# Side-chain swaps in a minibinder for the GNL1 SEC7 domain

The starting design is an 89-residue minibinder that lays two helices and their connecting loop against the SEC7 domain of GNL1, an ARF guanine-nucleotide exchange factor from Arabidopsis thaliana. All structures and binding effects here are computed, not measured.

Target: FVRKVKHIKKKLMLGADRFNRDPNKGLQYLQGVHLLPEKLDPKSVACFFRYTCGLDKNVMGDFLGNHDQFCIQVLHEFAKTFDFQNMNLATALRLFVGTFKLSGEAQKIHRVLEAFSERYYEQSPHILIDKDAAFVLAYSIILLNTDQHNAQVKTRMTEEDFIRNNRTINGGADLPREYLSEIYHSIRHS

Starting design: DVNIDDLDPEELEDYLAKMAYIAVLFELFDLIFNGGGEEYNGNGTLSSKNFAEFVQILRDFKRAKTAEEFRALRAQIEALLAQVKKEAQ

In silico complex, binder last:
Amino acid sequence: FVRKVKHIKKKLMLGADRFNRDPNKGLQYLQGVHLLPEKLDPKSVACFFRYTCGLDKNVMGDFLGNHDQFCIQVLHEFAKTFDFQNMNLATALRLFVGTFKLSGEAQKIHRVLEAFSERYYEQSPHILIDKDAAFVLAYSIILLNTDQHNAQVKTRMTEEDFIRNNRTINGGADLPREYLSEIYHSIRHS
Amino acid sequence: DVNIDDLDPEELEDYLAKMAYIAVLFELFDLIFNGGGEEYNGNGTLSSKNFAEFVQILRDFKRAKTAEEFRALRAQIEALLAQVKKEAQ
């Protein structure tokens, strides 16, 4: 048992090193040593990303944010590996985007937030009416984070501004004031 | 991602109007977060009024289905983009 675990860890380390230099070659290596299936599926790749130490966050981020259909499917499966229960959306988003490098192209951010919002809603449907409300709030949080932490911002948004600016986003209804207040202070003090 | 050949004329009109809106949305988003694709940290901010308007446009986008709805949203986001550019000067 211990010998088998040590052998598997060595193969994963070699796969990670190769993935960081060339993602396709890294995945091919892991297929060749039977740690990934011969018919590569998005769920297997997502699990590799989530549970393998030593993966370069920039390489992961480039893969997960890619417009290619397989990469989009991996992104959605990767989001499904997270447990967001009992987290407000700001805490959950910070956990999720902290596992890879979310770089600044608008299309990548949009795709990443769609995958995150779908998973977050699946686990927190009692607060949000649907995944689209989660998506809008996620964007609002990213904007708030920039407003609160960008050194070039002259006048920062207040808690009351944030609550007012998010009116009606829950399918035409408001989110609880206490929930938005918790989010605001989480972002302000991060 | 969408096969255009599979769309009937109404679906195609809806799709094209949606794509035209999305192009402006991404231009605005790049301006806010990347300063127009330049160096960085450009502006990175919206006034409270512009923030509220952006969030409402985004909410309405998630609900929109028809070309008419996407064209109305495009007009709104184009006006917001112009306002943000004016304030950034």
């Amino acid at each position: 048992f211990v010998r088998k675990v040590k052998h598997i860890k060595k193969k994963l380390m070699l796969g990670a090193d190769r993935f960081n230099r060339d993602p396709n070659k890294g995945l091919q290596y892991l297929q060749g040593v039977h740690l990934l299936p011969e018919k590569l599926d998005p769920k297997s790749v997502a699990c590799f990303f989530r549970y393998t130490c030593g993966l370069d966050k920039n390489v992961m981020g480039d893969f997960l944010g890619n417009h290619d259909q397989f990469c989009i499917q991996v992104l959605h499966e990767f989001a499904k590996t997270f447990d967001f229960q009992n987290m407000n959306l700001a805490t959950a988003l910070r956990l999720f985007v902290g596992t890879f490098k979310l770089s600044g192209e608008a299309q990548k951010i949009h795709r990443v937030l769609e995958a995150f919002s779908e998973r977050y809603y699946e686990q927190s449907p009692h607060i949000l009416i649907d995944k689209d409300a989660a998506f809008v709030l996620a964007y609002s949080i990213i904007l708030l984070n920039t407003d609160q932490h960008n050194a070039q911002v002259k006048t920062r948004m207040t808690e009351e501004d944030f609550i007012r600016n998010n009116r009606t986003i829950n399918g035409g209804a408001d989110l609880p004031r206490e929930y938005l207040s918790e989010i605001y202070h989480s972002i302000r003090h991060s | 991602d969408v096969n255009i050949d599979d769309l009937d004329p109404e679906e195609l009109e809806d799709y094209l109007a949606k794509m035209a809106y999305i192009a402006v949305l991404f231009e605005l988003f790049d301006l806010i977060f990347n300063g127009g694709g330049e160096e960085y940290n450009g502006n990175g901010t919206l006034s409270s009024k512009n923030f509220a308007e952006f969030v409402q446009i985004l909410r309405d986008f998630k609900r929109a289905k028809t070309a008419e709805e996407f064209r109305a949203l495009r007009a709104q986001i184009e006006a917001l983009l112009a306002q943000v550019k004016k304030e950034a000067q």

Binder helix 1 rests on target A106 to H110 and reaches Y139, I142 and L143. The loop passes target N150 and V153, while helix 2 follows the target face from D132 to L143 and meets the region around N165. Each round alters the running best, initially this design. Swaps always refer to the binder.

## Round 1: F to H at position 33, L to W at position 58

Binder F33 packs against target I142 and L143, and binder L58 against V136 and Y139. With these swaps, predicted affinity falls sharply, and neither is kept. No reliable pose emerges. A polar histidine or a bulky tryptophan could each disturb this hydrophobic face.

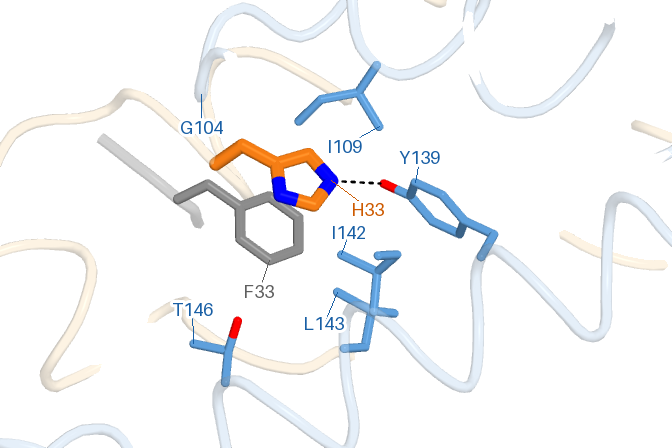
F to H at position 33 near target I142 and L143, with the old side chain gray, the new one orange and target residues blue. Only one of the repeated predictions is pictured each time, with dashes for its possible hydrogen bonds; the text goes by what most predictions agree on, which may be fewer bonds.

## Round 2: F to Q at position 26, K to Y at position 62

Binder F26 covers target A106, Q107 and H110, while binder K62 forms salt bridges with E114 and D132. The swaps are predicted to render the binder far less potent at binding, and are dropped. The complex cannot be placed with confidence. Lost aromatic packing is one possible cause, though the two effects are inseparable.

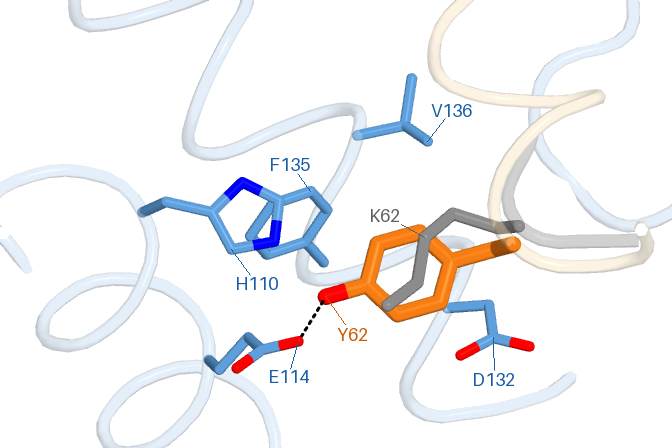
K to Y at position 62, with target E114, D132 and F135.

## Round 3: N to Q at position 34, L to I at position 58

Binder N34 hydrogen-bonds to the target G104 backbone, and binder L58 lies on V136 and Y139. Following the swaps, the modelled complex shows impaired binding, so the start stands. I58 meets target F135 and V136, while Q34 finds no lasting partner. Losing that contact may outweigh new ones made by the binder loop.

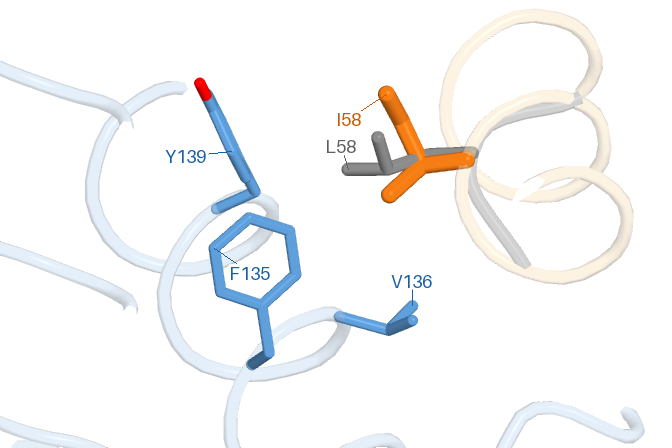
L to I at position 58, with target F135, V136 and Y139.

## Round 4: G to N at position 42, R to E at position 63

Loop residue G42 grazes target Q152, and R63 in helix 2 hydrogen-bonds to the target G171 backbone. By prediction, the pair probably impairs binding severely, and it is discarded. No dependable pose results. Glutamate cannot donate arginine's hydrogen bond, and asparagine may restrict the loop.

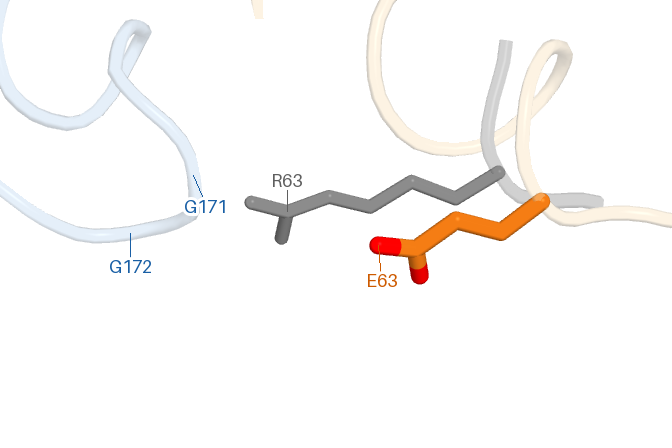
R to E at position 63, with target G171 and G172.

## Round 5: F to K at position 29, S to N at position 48

Binder F29 contacts target A106, I109 and Y139, and binder S48 hydrogen-bonds to N165. Under these swaps, computed binding is worse, and neither is kept. K29 hydrogen-bonds to target H110 and Y139, while N48 turns to target D161. These bonds may not repay partly burying a charge and releasing N165.

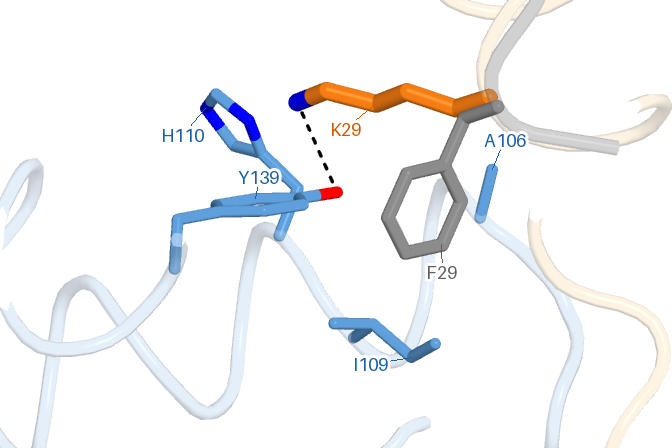
F to K at position 29, with target A106, H110 and Y139.

## Round 6: T to K at position 45, F to N at position 61

Loop residue T45 leans on target V153, and F61 in helix 2 brushes target H110. Introducing the swaps is expected to lower binding greatly, so both are dropped. The pose is uncertain. Lysine may fit the loop poorly, or losing phenylalanine may loosen the binder's own packing.

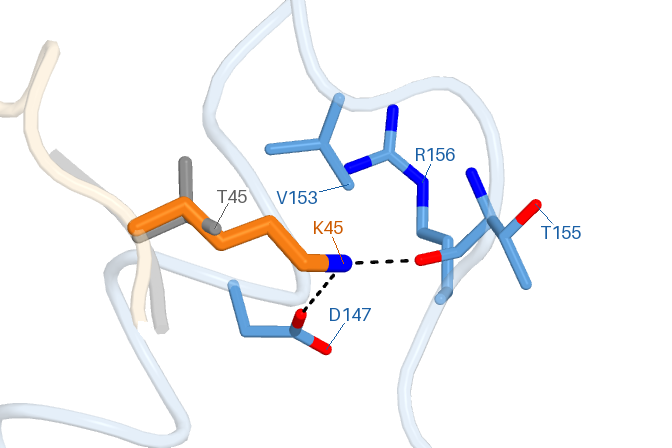
T to K at position 45, with target D147, V153 and R156.

## Round 7: D to S at position 1, F to M at position 29

Binder D1 only skims target Q69, while F29 in helix 1 sits against target A106, I109 and Y139. With these swaps, predicted affinity rises, giving a new running best. S1 remains peripheral, and M29 keeps target A106 and Y139. Flexible methionine may settle more easily, though removing aspartate's charge could also contribute.

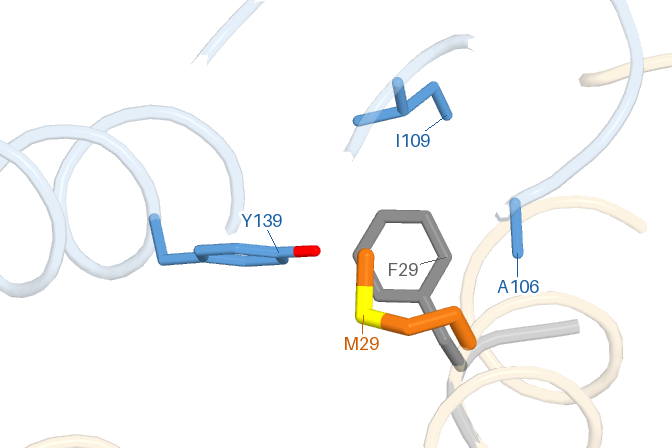
F to M at position 29, with target A106, I109 and Y139.

## Round 8: S to Q at position 1, D to W at position 30

Binder S1 lies lightly against target Q69, and binder D30 hydrogen-bonds to the A106 backbone. The swaps are predicted to leave the binder far less potent at binding, and are rejected. No trustworthy pose emerges. Tryptophan cannot accept that bond as aspartate does, and may crowd the target backbone.

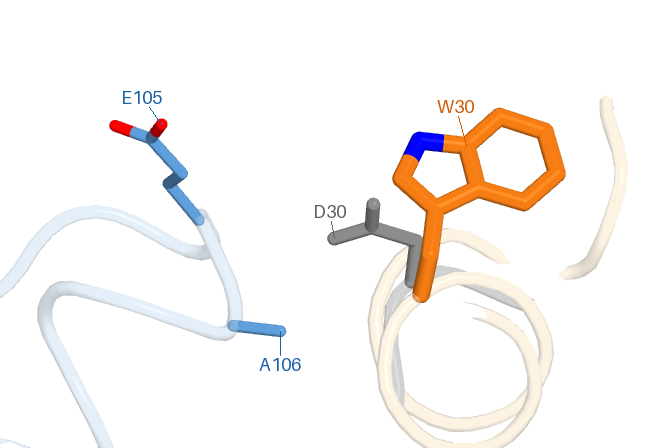
D to W at position 30, with target E105 and A106.

## Round 9: I to L at position 22, Q to K at position 56

Binder I22 has no persistent target contact, whereas Q56 hydrogen-bonds to target T168 and the R167 backbone. Following the swaps, the modelled complex shows improved binding, and both carry forward. L22 just reaches target H110, and K56 holds no steady partner. These contacts do not explain the gain.

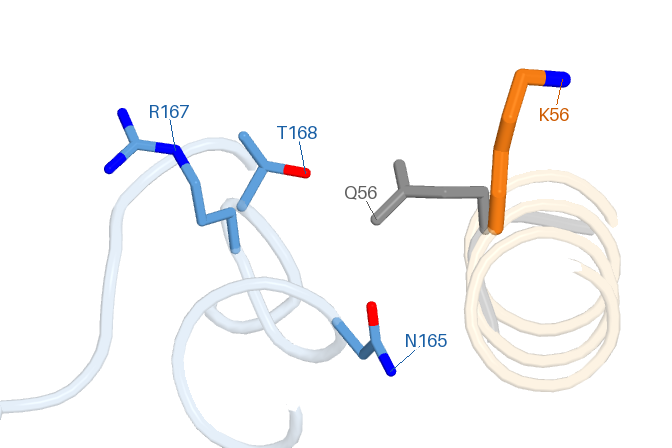
Q to K at position 56, with target R167 and T168.

## Round 10: F to L at position 33, L to I at position 58

Binder F33 rests on target I142 and L143, and binder L58 now on Y139 alone. By prediction, the pair probably improves binding, and it joins the running best. L33 makes only light contacts, while I58 spans target F135, V136 and Y139. Branched isoleucine may suit this patch, which would point to Q34 as the liability in round 3, although the backgrounds differ.

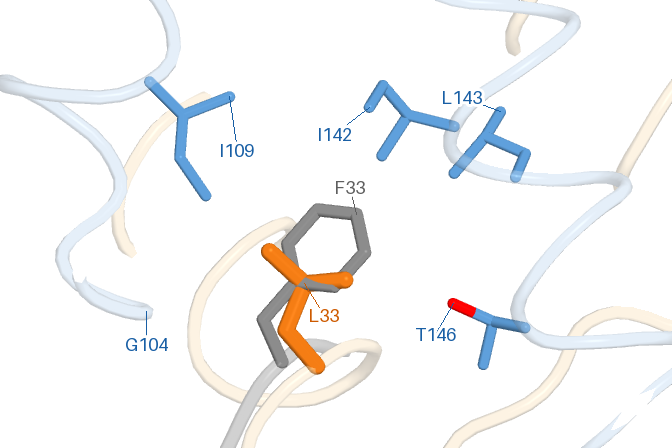
F to L at position 33, with target I109, I142 and L143.

## Round 11: S to V at position 1, S to R at position 48

Binder S1 now hydrogen-bonds to target Q69, and binder S48 to N165, each through backbone and side chain. Under these swaps, computed binding is far worse, and neither is kept. V1 retains only its backbone bond. R48 forms a salt bridge with target D161 but releases N165. As in round 5, a larger residue seems to displace a useful anchor.

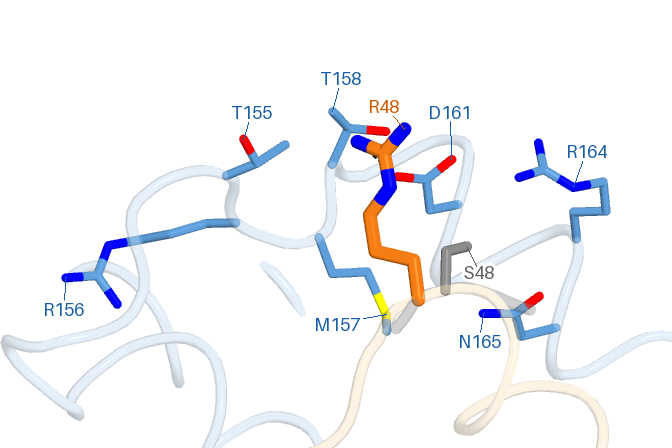
S to R at position 48, with target M157, D161 and N165.

## Round 12: L to M at position 25, N to Y at position 34

Binder L25 grazes target H110 and Y139, and binder N34 bonds to the G104 backbone. Introducing the swaps is expected to raise binding slightly, and both are kept. M25 now packs against those two rings, and Y34 lies on target G104 and E105. Added packing may narrowly outweigh the lost hydrogen bond.

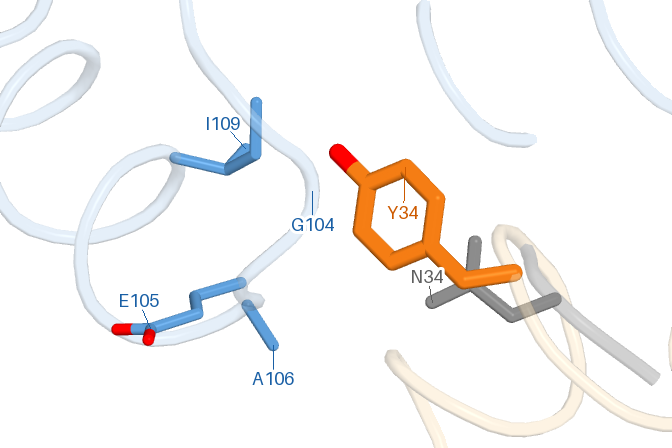
N to Y at position 34, with target G104 and E105.

## Round 13: N to W at position 41, F to W at position 51

Loop residue N41 has no stable target partner, while F51 in helix 2 nestles among target S140, L143, L144, M157, F162 and N165. With these swaps, predicted affinity falls steeply, and both are dropped. W51 adds target D147 and W41 reaches a hydrophobic patch around target L102, but binder M25 and M29 lose contacts. The extra bulk may shift helix 1.

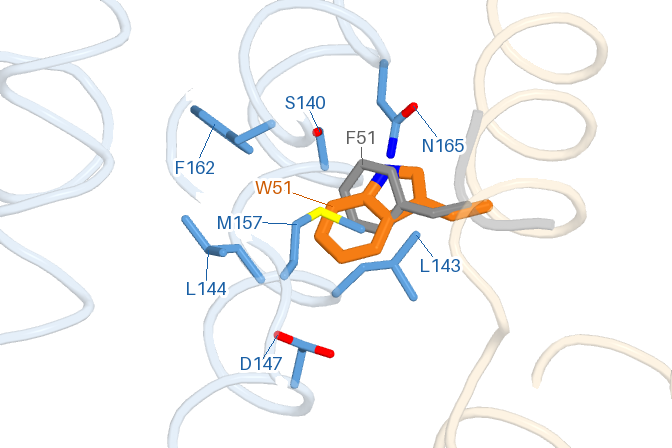
F to W at position 51, with target L143, M157 and F162.

## Round 14: F to N at position 26, N to G at position 41

Binder F26 covers target A106, Q107 and H110, and binder N41 remains unengaged. The swaps are predicted to render the binder much less potent at binding, and are discarded. N26 bonds to the target Q107 backbone but leaves H110, G41 skims target Q152, and binder M25 loses its packing. Together with round 2, this suggests that an amide cannot replace the ring.

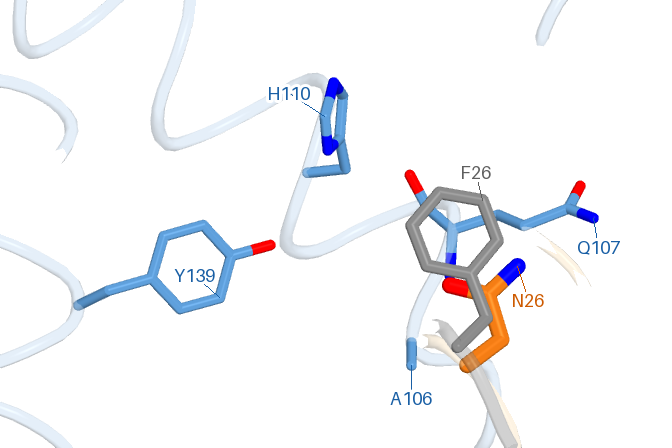
F to N at position 26, with target A106, Q107 and H110.

## Round 15: A to G at position 52, V to I at position 55

In helix 2, A52 touches target N165 and V55 touches target S140. Following the swaps, the modelled complex shows slightly improved binding and becomes the running best. G52 scarcely reaches N165, and I55 stays on S140. Isoleucine may fill space better, but the contacts offer no clear explanation.

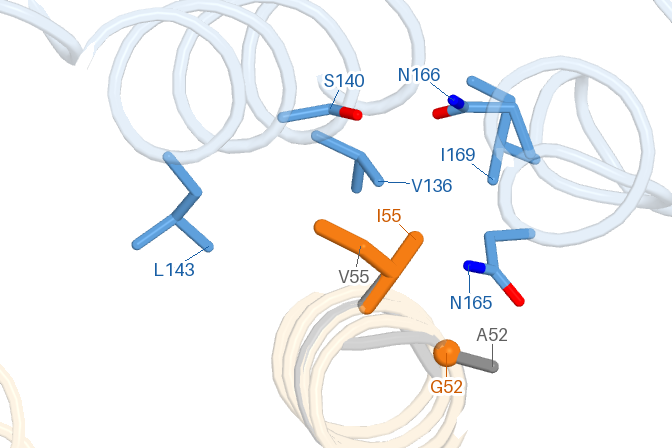
V to I at position 55 and A to G at position 52, with target S140 and N165.

## Round 16: F to Q at position 61, K to F at position 62

Binder F61 brushes target H110, and binder K62 pairs with E114 and D132. By prediction, the swaps probably make little difference to binding, and the running best stands. Q61 stays marginal, while F62 lies against target D132, F135 and V136. Aromatic packing may offset the lost salt bridges.

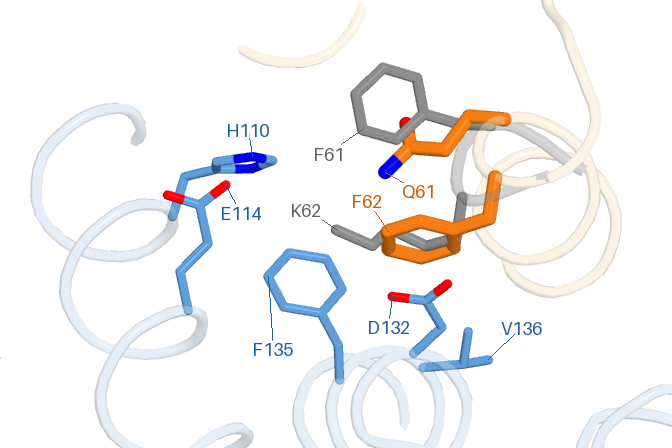
K to F at position 62 and F to Q at position 61, with target E114, D132 and F135.

## The final design and what the target favors

The overall best is the round 15 design, which also carries the swaps from rounds 7, 9, 10 and 12. It is predicted to bind far better than the start, with a confidently modelled interface.

Final design: SVNIDDLDPEELEDYLAKMAYLAVMFELMDLILYGGGEEYNGNGTLSSKNFGEFIKIIRDFKRAKTAEEFRALRAQIEALLAQVKKEAQ

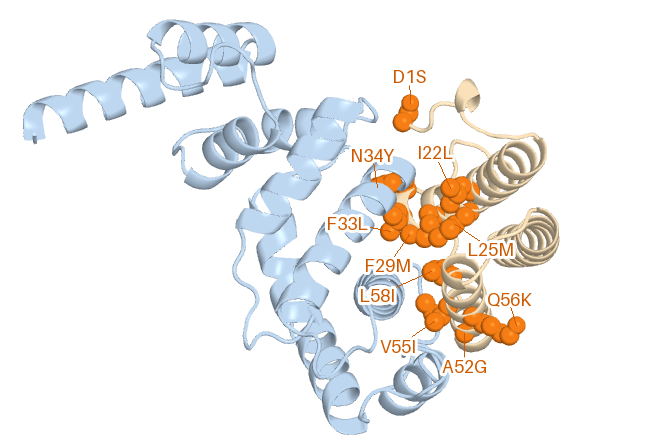
The final complex, with the target pale blue, the binder pale orange and side chains that differ from the start as orange spheres.

The predictions favor a hydrophobic face of moderate bulk around target Y139 and L143. On the binder, this means phenylalanine at 26 and 51, flexible methionine at 25 and 29, and isoleucine at 55 and 58, with leucine at 33 and tyrosine at 34 alongside. Because swaps come in pairs, each individual preference is an inference.

Around that face, the favored designs keep short polar anchors, with binder D30 on the target A106 backbone and binder S48 on N165. They also retain binder T45, R59 and R63. Position 62 appears to accept either lysine's salt bridges or, alongside Q61, phenylalanine's packing.

The predictions disfavor variants with amides at 26, lysine at 29 or 45, larger residues at 48, glutamate at 63, or tryptophan at 30, 41, 51 or 58. A new contact appears to be worth little when it unseats the packing and hydrogen bonds already in place.